# Side-chain requirements of a nanobody designed against a bacterial polyhydroxyalkanoic acid system protein

The starting design is a nanobody (VHH) that rests against its target, a bacterial polyhydroxyalkanoic acid system protein, using all three CDR loops and part of its framework. Nothing here has been measured: the structures and the effects of mutations are all computational predictions.

Target sequence: MPSVNVVVDHSLNRDDAKERIKKLFDKLKEDFQDKISDVNEIWNENHSDFSFKIMGLLMKGRLSVSSSDVRLDGQIPFTALPFKKLIENTIRKEAINLLSE

Starting nanobody: EVQLVESGGGLVQAGGSLRLSCVASGIEFGDNLMAWYRQPPGNERDWVATILEKYTLYADSVKGRFTVSRDNAKNTLYLQMNSLEPEDTATYYCWDFEYRIWGQGTLVTVSS

Modelled complex:
């Protein structure tokens, strides 16, 4: 399956970065409510395994928080490959916004 | 301000066709990611079709019957619906991903 990969640097401590980036999932749920389905997210310490469908696109992967960056490594179906750059750019923009406060 | 307005809905017999329009004001669509959703009476909104540039995706229930297209000169998104079935009865909405906005919806009623 094609991948989407986003890394965003931050200058926060890890726990602060984690708390901010947790808002990414909350904002996704709020913004896309009835347009998003099959939502599953499981946090384990400093990473989250997630999956969901949006606008006909299945996404799944892992979001990881370290002391210097936040990393999203996702998988999309082959039919979504034309949307890869848009997906990555959207995630990057939202993560930067949340981490730069 | 930025606004989307759907039109073209109405009452049609099963097997018939309709073309829905979604016109933007305050922005130009360009190659934005846009989608059609529909809300059957008493149900949640369901995804119907997605367009990004020239790439399109369709829900299995409408594949081969519906076609999404875009005319940037008219700043209009279209949904051509053919071989309509009673199960297609719903309010149809367009959605622009970049601006995170819905239109007001247009009702399609398919009688048997």
């Amino acid at each position: 399956m094609p991948s989407v990969n986003v890394v965003v640097d931050h200058s926060l401590n890890r726990d602060d970065a984690k708390e901010r980036i947790k808002k990414l999932f909350d904002k996704l749920k709020e913004d896309f409510q009835d347009k998003i389905s099959d939502v599953n997210e499981i946090w384990n310490e400093n990473h989250s395994d997630f999956s969901f469908k949006i606008m006909g696109l299945l996404m799944k992967g892992r979001l990881s928080v370290s002391s210097s960056d936040v990393r999203l490594d996702g998988q999309i179906p082959f039919t979504a490959l034309p949307f890869k750059k848009l997906i990555e750019n959207t995630i990057r923009k939202e993560a930067i916004n949340l981490l730069s406060e | 301000e930025v606004q989307l307005v759907e039109s073209g809905g109405g009452l049609v017999q099963a097997g018939g066709s309709l073309r829905l329009s979604c016109v933007a004001s305050g922005i130009e669509f360009g190659d934005n990611l846009m989608a059609w959703y529909r809300q059957p009476p008493g149900n949640e909104r369901d995804w119907v079709a997605t367009i990004l540039e020239k790439y399109t995706l369709y829900a299995d229930s409408v594949k081969g019957r519906f076609t999404v297209s875009r005319d940037n000169a008219k700043n209009t998104l279209y949904l051509q619906m053919n071989s309509l079935e009673p199960e297609d009865t719903a309010t149809y909405y367009c959605w622009d991903f970049e601006y995170r906005i819905w239109g007001q919806g247009t009702l399609v009623t398919v009688s048997s």

Numbering runs sequentially along each chain and follows no antibody scheme. The binder's Leu33, Leu52, Tyr55 and Leu57 gather around target Phe83, while its Tyr37, Trp47 and Thr50 hydrogen-bond to the backbone of target Met55. In CDR3, Trp95 and Phe97 lie against the same methionine. Salt bridges link binder Arg45 to target Asp34, and binder Arg100 to target Asp31 and Glu94. Each variant is built from and compared with the template, the best design so far.

## 1. Positions 57, 95 and 97

Phenylalanine in place of both Leu57 and Trp95 of the binder, with tyrosine in place of Phe97, is predicted to diminish binding. The original residues cover target Phe83, Lys35 and Met55, among others. The variant cannot be placed reliably, so no single mutation can be blamed.

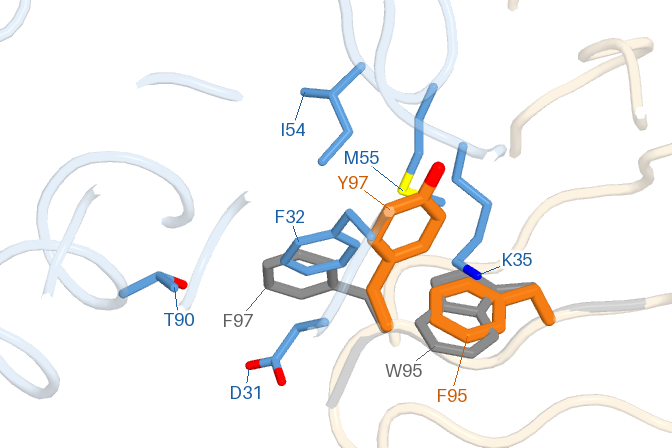
Tyrosine in place of Phe97 and phenylalanine in place of Trp95, overlaid on the template pose near target Phe32, Lys35 and Met55, with old side chains gray, new ones orange and target residues blue. In every panel, a dashed line is a polar contact in that particular model; the text goes by what most predictions agree on, which may be fewer bonds.

## 2. Positions 57 and 95

With valine in place of binder Leu57 and threonine in place of Trp95, predicted binding is improved. Valine keeps target Phe83 but gives up target Leu57 and Thr79. Threonine leaves target Met55 and hydrogen-bonds to target Lys35, as the backbones of binder Asp96 and Tyr99 now do. A small polar residue may let CDR3 close around the lysine, although neither mutation is tested alone. Both enter the template.

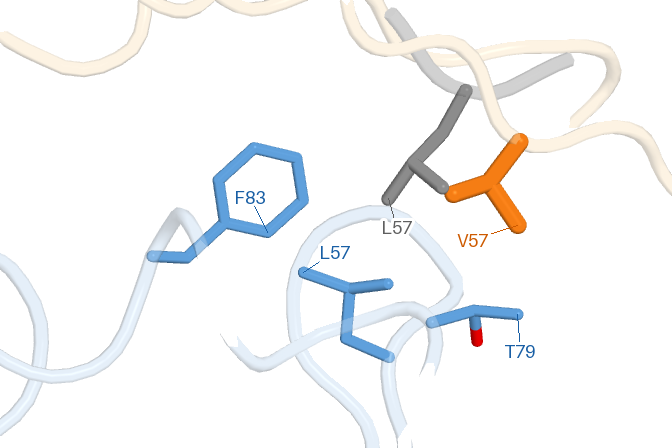
Valine in place of binder Leu57, beside target Leu57, Thr79 and Phe83.

## 3. Positions 50, 99 and 100

Phenylalanine in place of Thr50, threonine in place of Tyr99 and lysine in place of Arg100 are together predicted to be severely damaging. The replaced residues make polar bonds to target Met55, Lys35 and Asp31, respectively. Any of these could be disturbed, but no dependable complex emerges to show which.

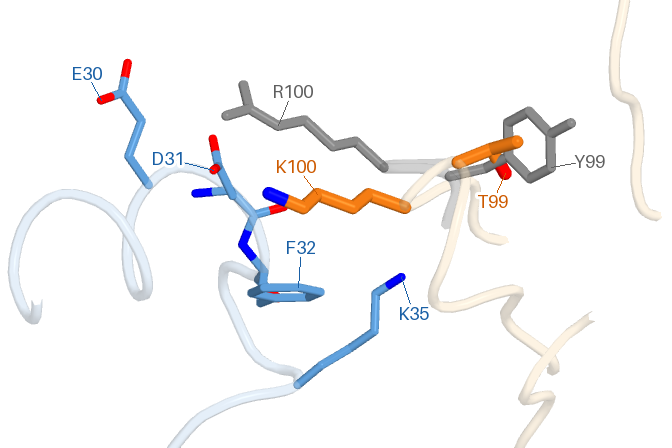
Lysine in place of Arg100 and threonine in place of Tyr99, overlaid on the template pose near target Glu30, Asp31 and Lys35.

## 4. Position 33

Arginine in place of Leu33 is predicted to diminish binding sharply. The leucine sits among target Met55, Phe83 and Leu86, and the variant finds no convincing orientation. Burying a charge in this nonpolar patch is probably too costly.

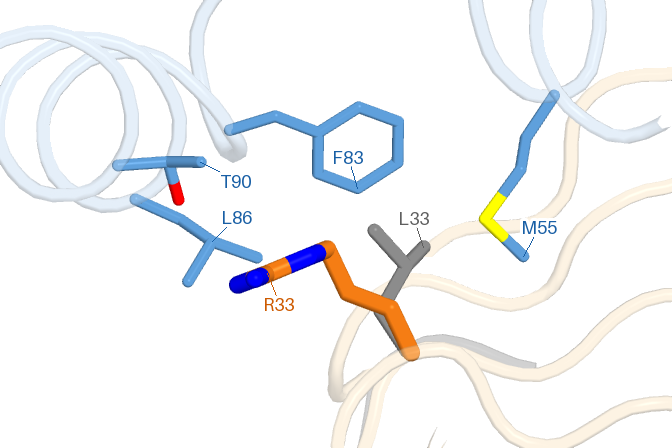
Arginine in place of Leu33, overlaid on the template pose near target Met55, Phe83 and Leu86.

## 5. Position 50

Predicted binding is greatly reduced by tryptophan in place of Thr50. Threonine bonds to the backbone of target Met55 and touches target Phe83. The variant's placement is uncertain, but an indole lacks the hydroxyl and likely overfills the site.

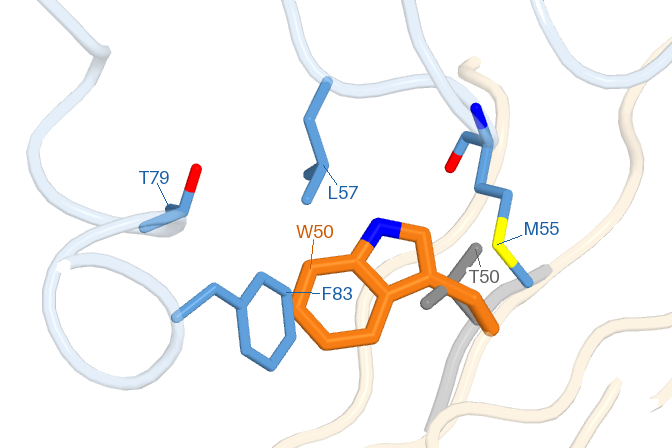
Tryptophan in place of Thr50, overlaid on the template pose near target Met55 and Phe83.

## 6. Position 33

Tryptophan in place of Leu33 is predicted to boost binding substantially. It keeps the leucine's contacts with target Met55, Phe83 and Leu86 and extends to Ile54 and Ile87, suggesting that leucine underfills this hydrophobic hollow. Binder Val57 and Thr95 also reach target Thr79 and Met55, respectively, and the backbone of binder Phe97 bonds to target Lys35. This variant becomes the template.

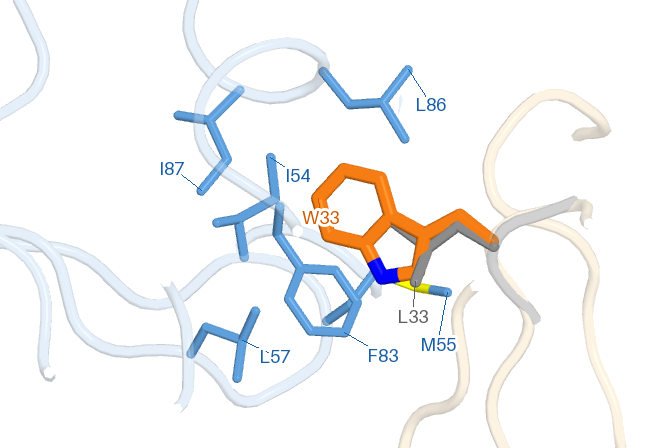
Tryptophan in place of Leu33, among target Ile54, Met55, Phe83, Leu86 and Ile87.

## 7. Position 97

Leucine in place of Phe97 is predicted to be strongly damaging. It still meets target Phe32, Ile54 and Met55, but loses Thr90 and the backbone hydrogen bond to Lys35. The aromatic ring seems to supply reach and help position the loop.

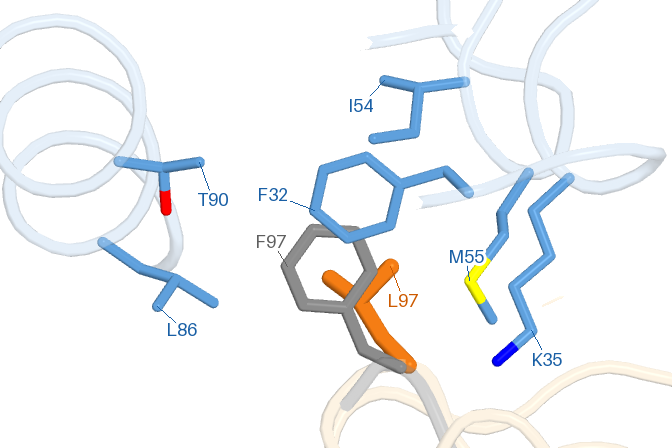
Leucine in place of Phe97, near target Phe32, Lys35, Met55 and Thr90.

## 8. Position 51

With leucine in place of Ile51, predicted binding is markedly reduced. The isoleucine only grazes target Phe83 and the variant has no reliable placement, so the contacts do not explain the loss.

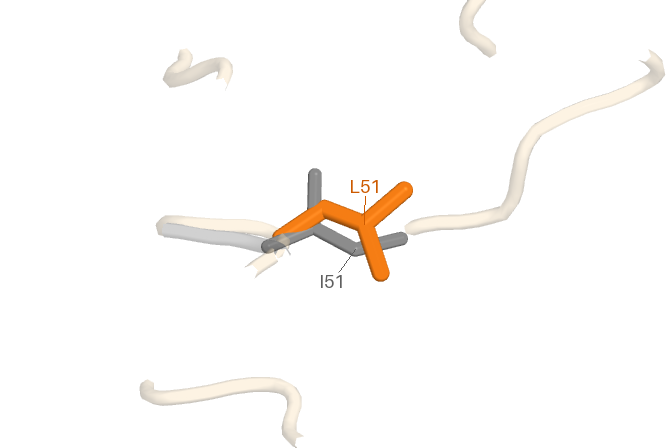
Leucine in place of Ile51, overlaid on the template pose, with no target residue close enough to draw.

## 9. Positions 30 and 99

Lysine in place of Gly30, paired with valine in place of Tyr99, is predicted to diminish binding. Position 30 makes no lasting target contact either way, and valine preserves the backbone bond to target Lys35. The cost may be indirect, since binder Val57 loses target Phe83 and binder Thr95 loses target Met55.

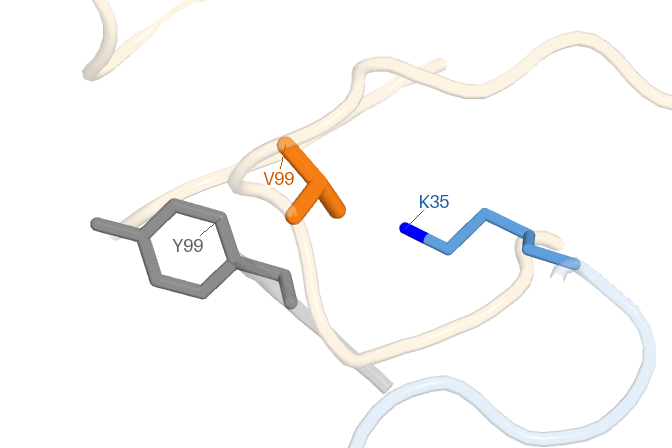
Valine in place of Tyr99, beside target Lys35.

## 10. Positions 32 and 52

Glycine in place of Asn32 and tryptophan in place of Leu52 are jointly predicted to be very damaging. Tryptophan adds target Pro82 to the leucine's partners, Phe83 and Leu86. However, binder Ala35 and Thr95 lose target Met55, and binder Val57 loses target Thr79. Glycine may loosen CDR1 beside Trp33, though the two effects are not separated.

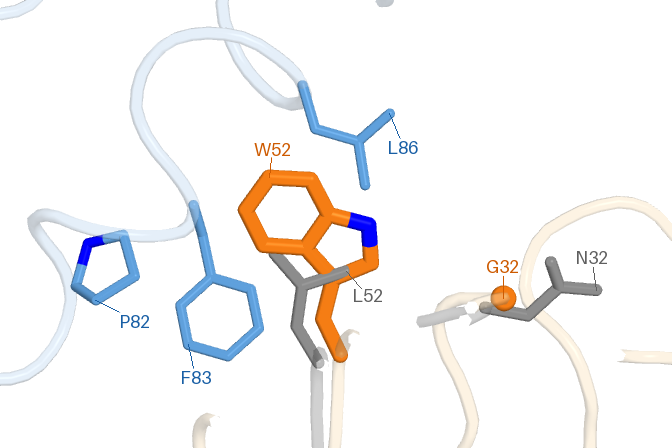
Tryptophan in place of Leu52 and glycine in place of Asn32, with target Pro82, Phe83 and Leu86.

## 11. Position 99

Predicted binding is reduced with histidine in place of Tyr99. The backbone bond to target Lys35 disappears, which suggests that this side chain influences how the loop presents its main chain.

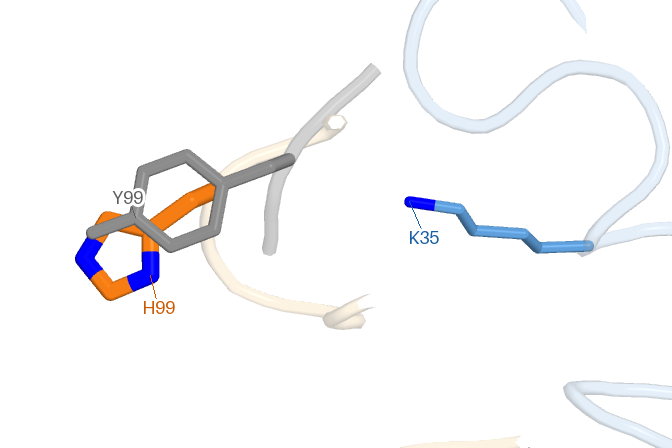
Histidine in place of Tyr99, near target Lys35.

## 12. Position 97

Proline in place of Phe97 is predicted to diminish binding severely. No trustworthy complex results. Proline probably cannot cover target Phe32, Ile54, Met55 and Thr90 as phenylalanine does, and its constrained backbone may distort the loop beside target Lys35.

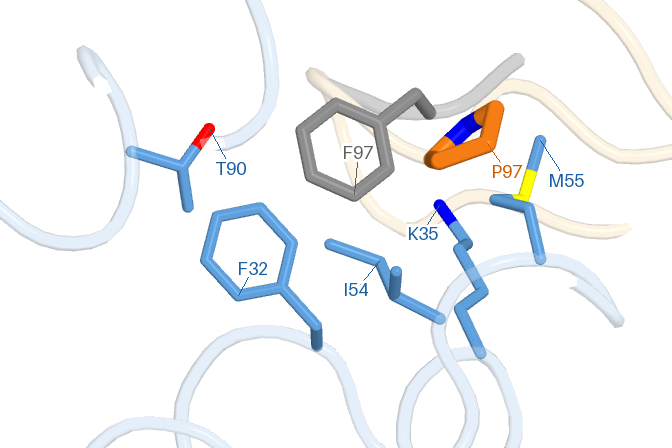
Proline in place of Phe97, overlaid on the template pose near target Phe32, Lys35, Met55 and Thr90.

## 13. Positions 35, 52 and 98

With tryptophan in place of Ala35, alanine in place of Leu52 and histidine in place of Glu98, predicted binding is greatly reduced. The binding geometry becomes uncertain. Crowding at target Met55, which Ala35 touches, is a plausible cause, as is losing the leucine's cover of target Phe83 and Leu86. Binder Glu98 merely brushes target Lys35, but its replacement could also contribute.

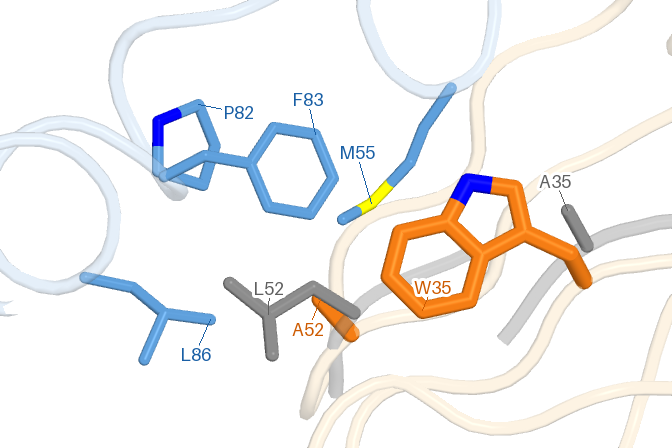
Alanine in place of Leu52 and tryptophan in place of Ala35, with target Met55, Phe83 and Leu86.

## 14. Positions 29, 52 and 99

Isoleucine in place of Phe29, tryptophan in place of Leu52 and valine in place of Tyr99 are together predicted to be advantageous. Tryptophan again spans target Pro82, Phe83 and Leu86, and binder Tyr55 gains contact with Phe83. Valine keeps the backbone bond to target Lys35, while position 29 has no persistent partner. Broader hydrophobic coverage may explain the gain, though no mutation is isolated. The result also casts suspicion on binder Lys30 and Gly32 in variants 9 and 10. All three mutations join the template.

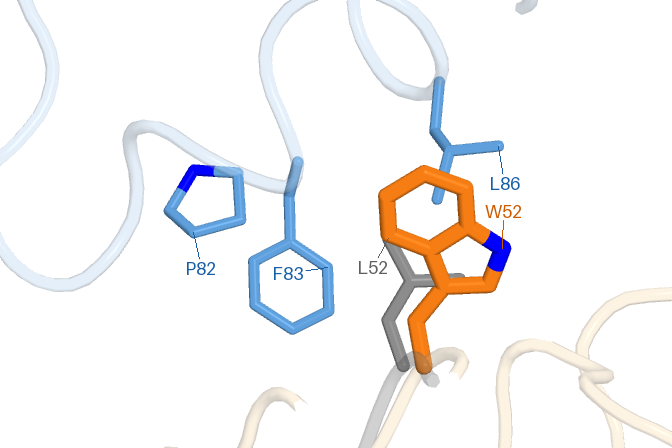
Tryptophan in place of Leu52, beside target Pro82, Phe83 and Leu86.

## 15. Position 98

Alanine in place of Glu98 is predicted to be highly damaging. The variant lacks a credible placement, which the glutamate's marginal contact with target Lys35 does not explain. Its charge might attract the lysine or stabilize CDR3.

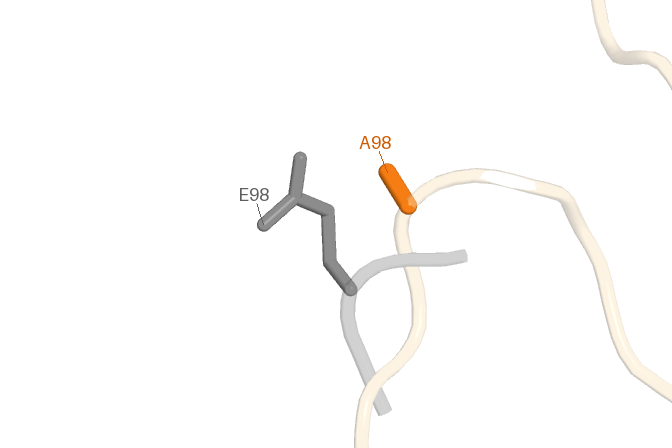
Alanine in place of Glu98, with no target residue close enough to draw.

## 16. Position 97

Isoleucine in place of Phe97 is predicted to diminish binding greatly. Only the contact with target Phe32 survives, while Ile54, Met55, Thr90 and the backbone bond to Lys35 are lost. As with leucine, hydrophobicity alone appears insufficient.

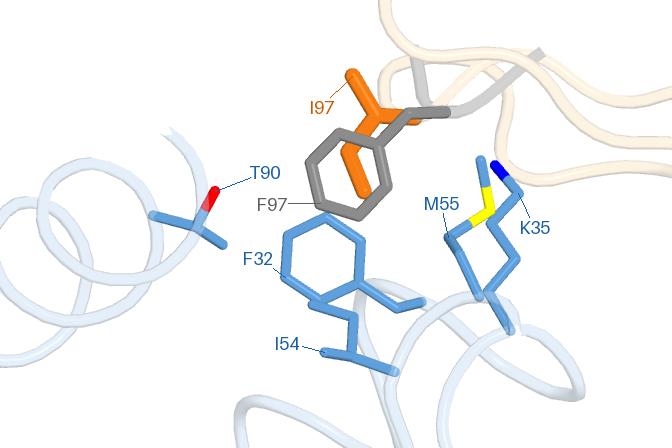
Isoleucine in place of Phe97, near target Phe32, Ile54, Met55 and Thr90.

## 17. Positions 51 and 98

Predicted binding is sharply reduced by methionine in place of Ile51 together with alanine in place of Glu98. Both original residues scarcely reach the target, and the variant's orientation is unresolved. The alanine is very damaging alone, so methionine's effect is unknown.

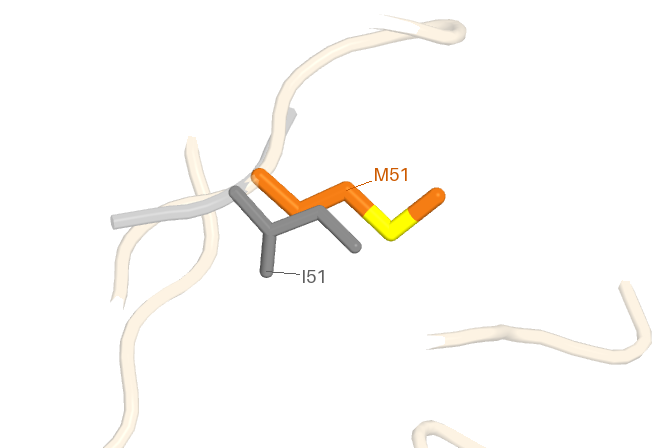
Methionine in place of Ile51, with no target residue close enough to draw.

## 18. Positions 34, 52 and 57

Combining arginine in place of Met34, methionine in place of Trp52 and leucine in place of Val57 is predicted to be damaging. Position 34 stays marginal to the interface. Methionine keeps target Phe83 but trades Pro82 and Leu86 for target Leu57, Thr79 and Ala80, while the new leucine touches only target Leu57. Binder Tyr37 gains contacts, but binder Trp33, Thr50 and Tyr55 each lose some hold on the target's Phe83 helix, which may outweigh the gains. The template stands.

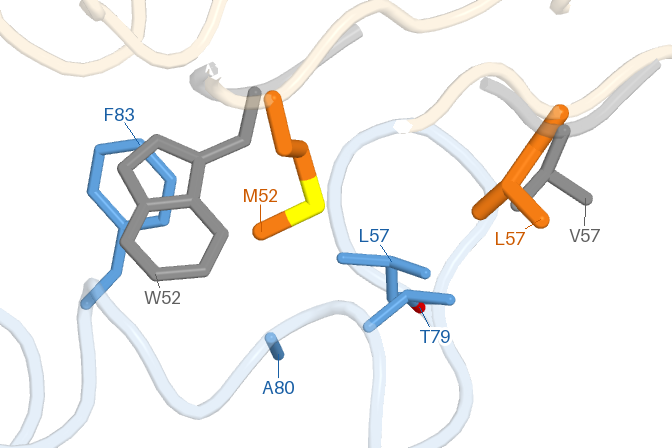
Methionine in place of Trp52 and leucine in place of Val57, with the template overlaid on the variant's pose near target Leu57, Thr79, Ala80 and Phe83.

## What the target wants from a binder

Variant 14 is the best design overall, with a confidently modelled interface and much better predicted binding than the start. It carries Ile29, Trp33, Trp52, Val57, Thr95 and Val99.

Final nanobody: EVQLVESGGGLVQAGGSLRLSCVASGIEIGDNWMAWYRQPPGNERDWVATIWEKYTVYADSVKGRFTVSRDNAKNTLYLQMNSLEPEDTATYYCTDFEVRIWGQGTLVTVSS

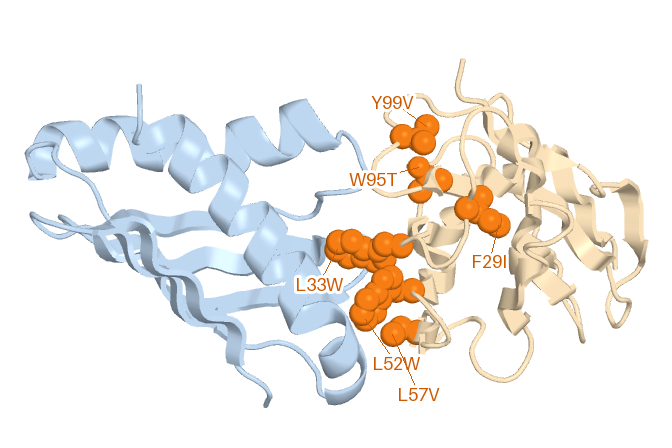
The final complex, with the target pale blue, the binder pale orange and side chains that differ from the start as orange spheres.

The predictions favor aromatic coverage of the hydrophobic surface around target Met55 and Phe83. The clearest evidence is for tryptophan at binder position 33 and phenylalanine at 97, while Trp52 and Val57 are supported only in combinations. They also favor small polar residues at binder positions 50 and 95: Thr50 joins Trp47 in bonding to the backbone of target Met55, and Thr95, likewise never tested alone, joins the CDR3 backbone around target Lys35. Binder Ile51 and Glu98 are best kept despite their slight contacts. The predictions argue against a charge at position 33, a bulky ring at 50, an aliphatic residue or proline at 97, and histidine at 99.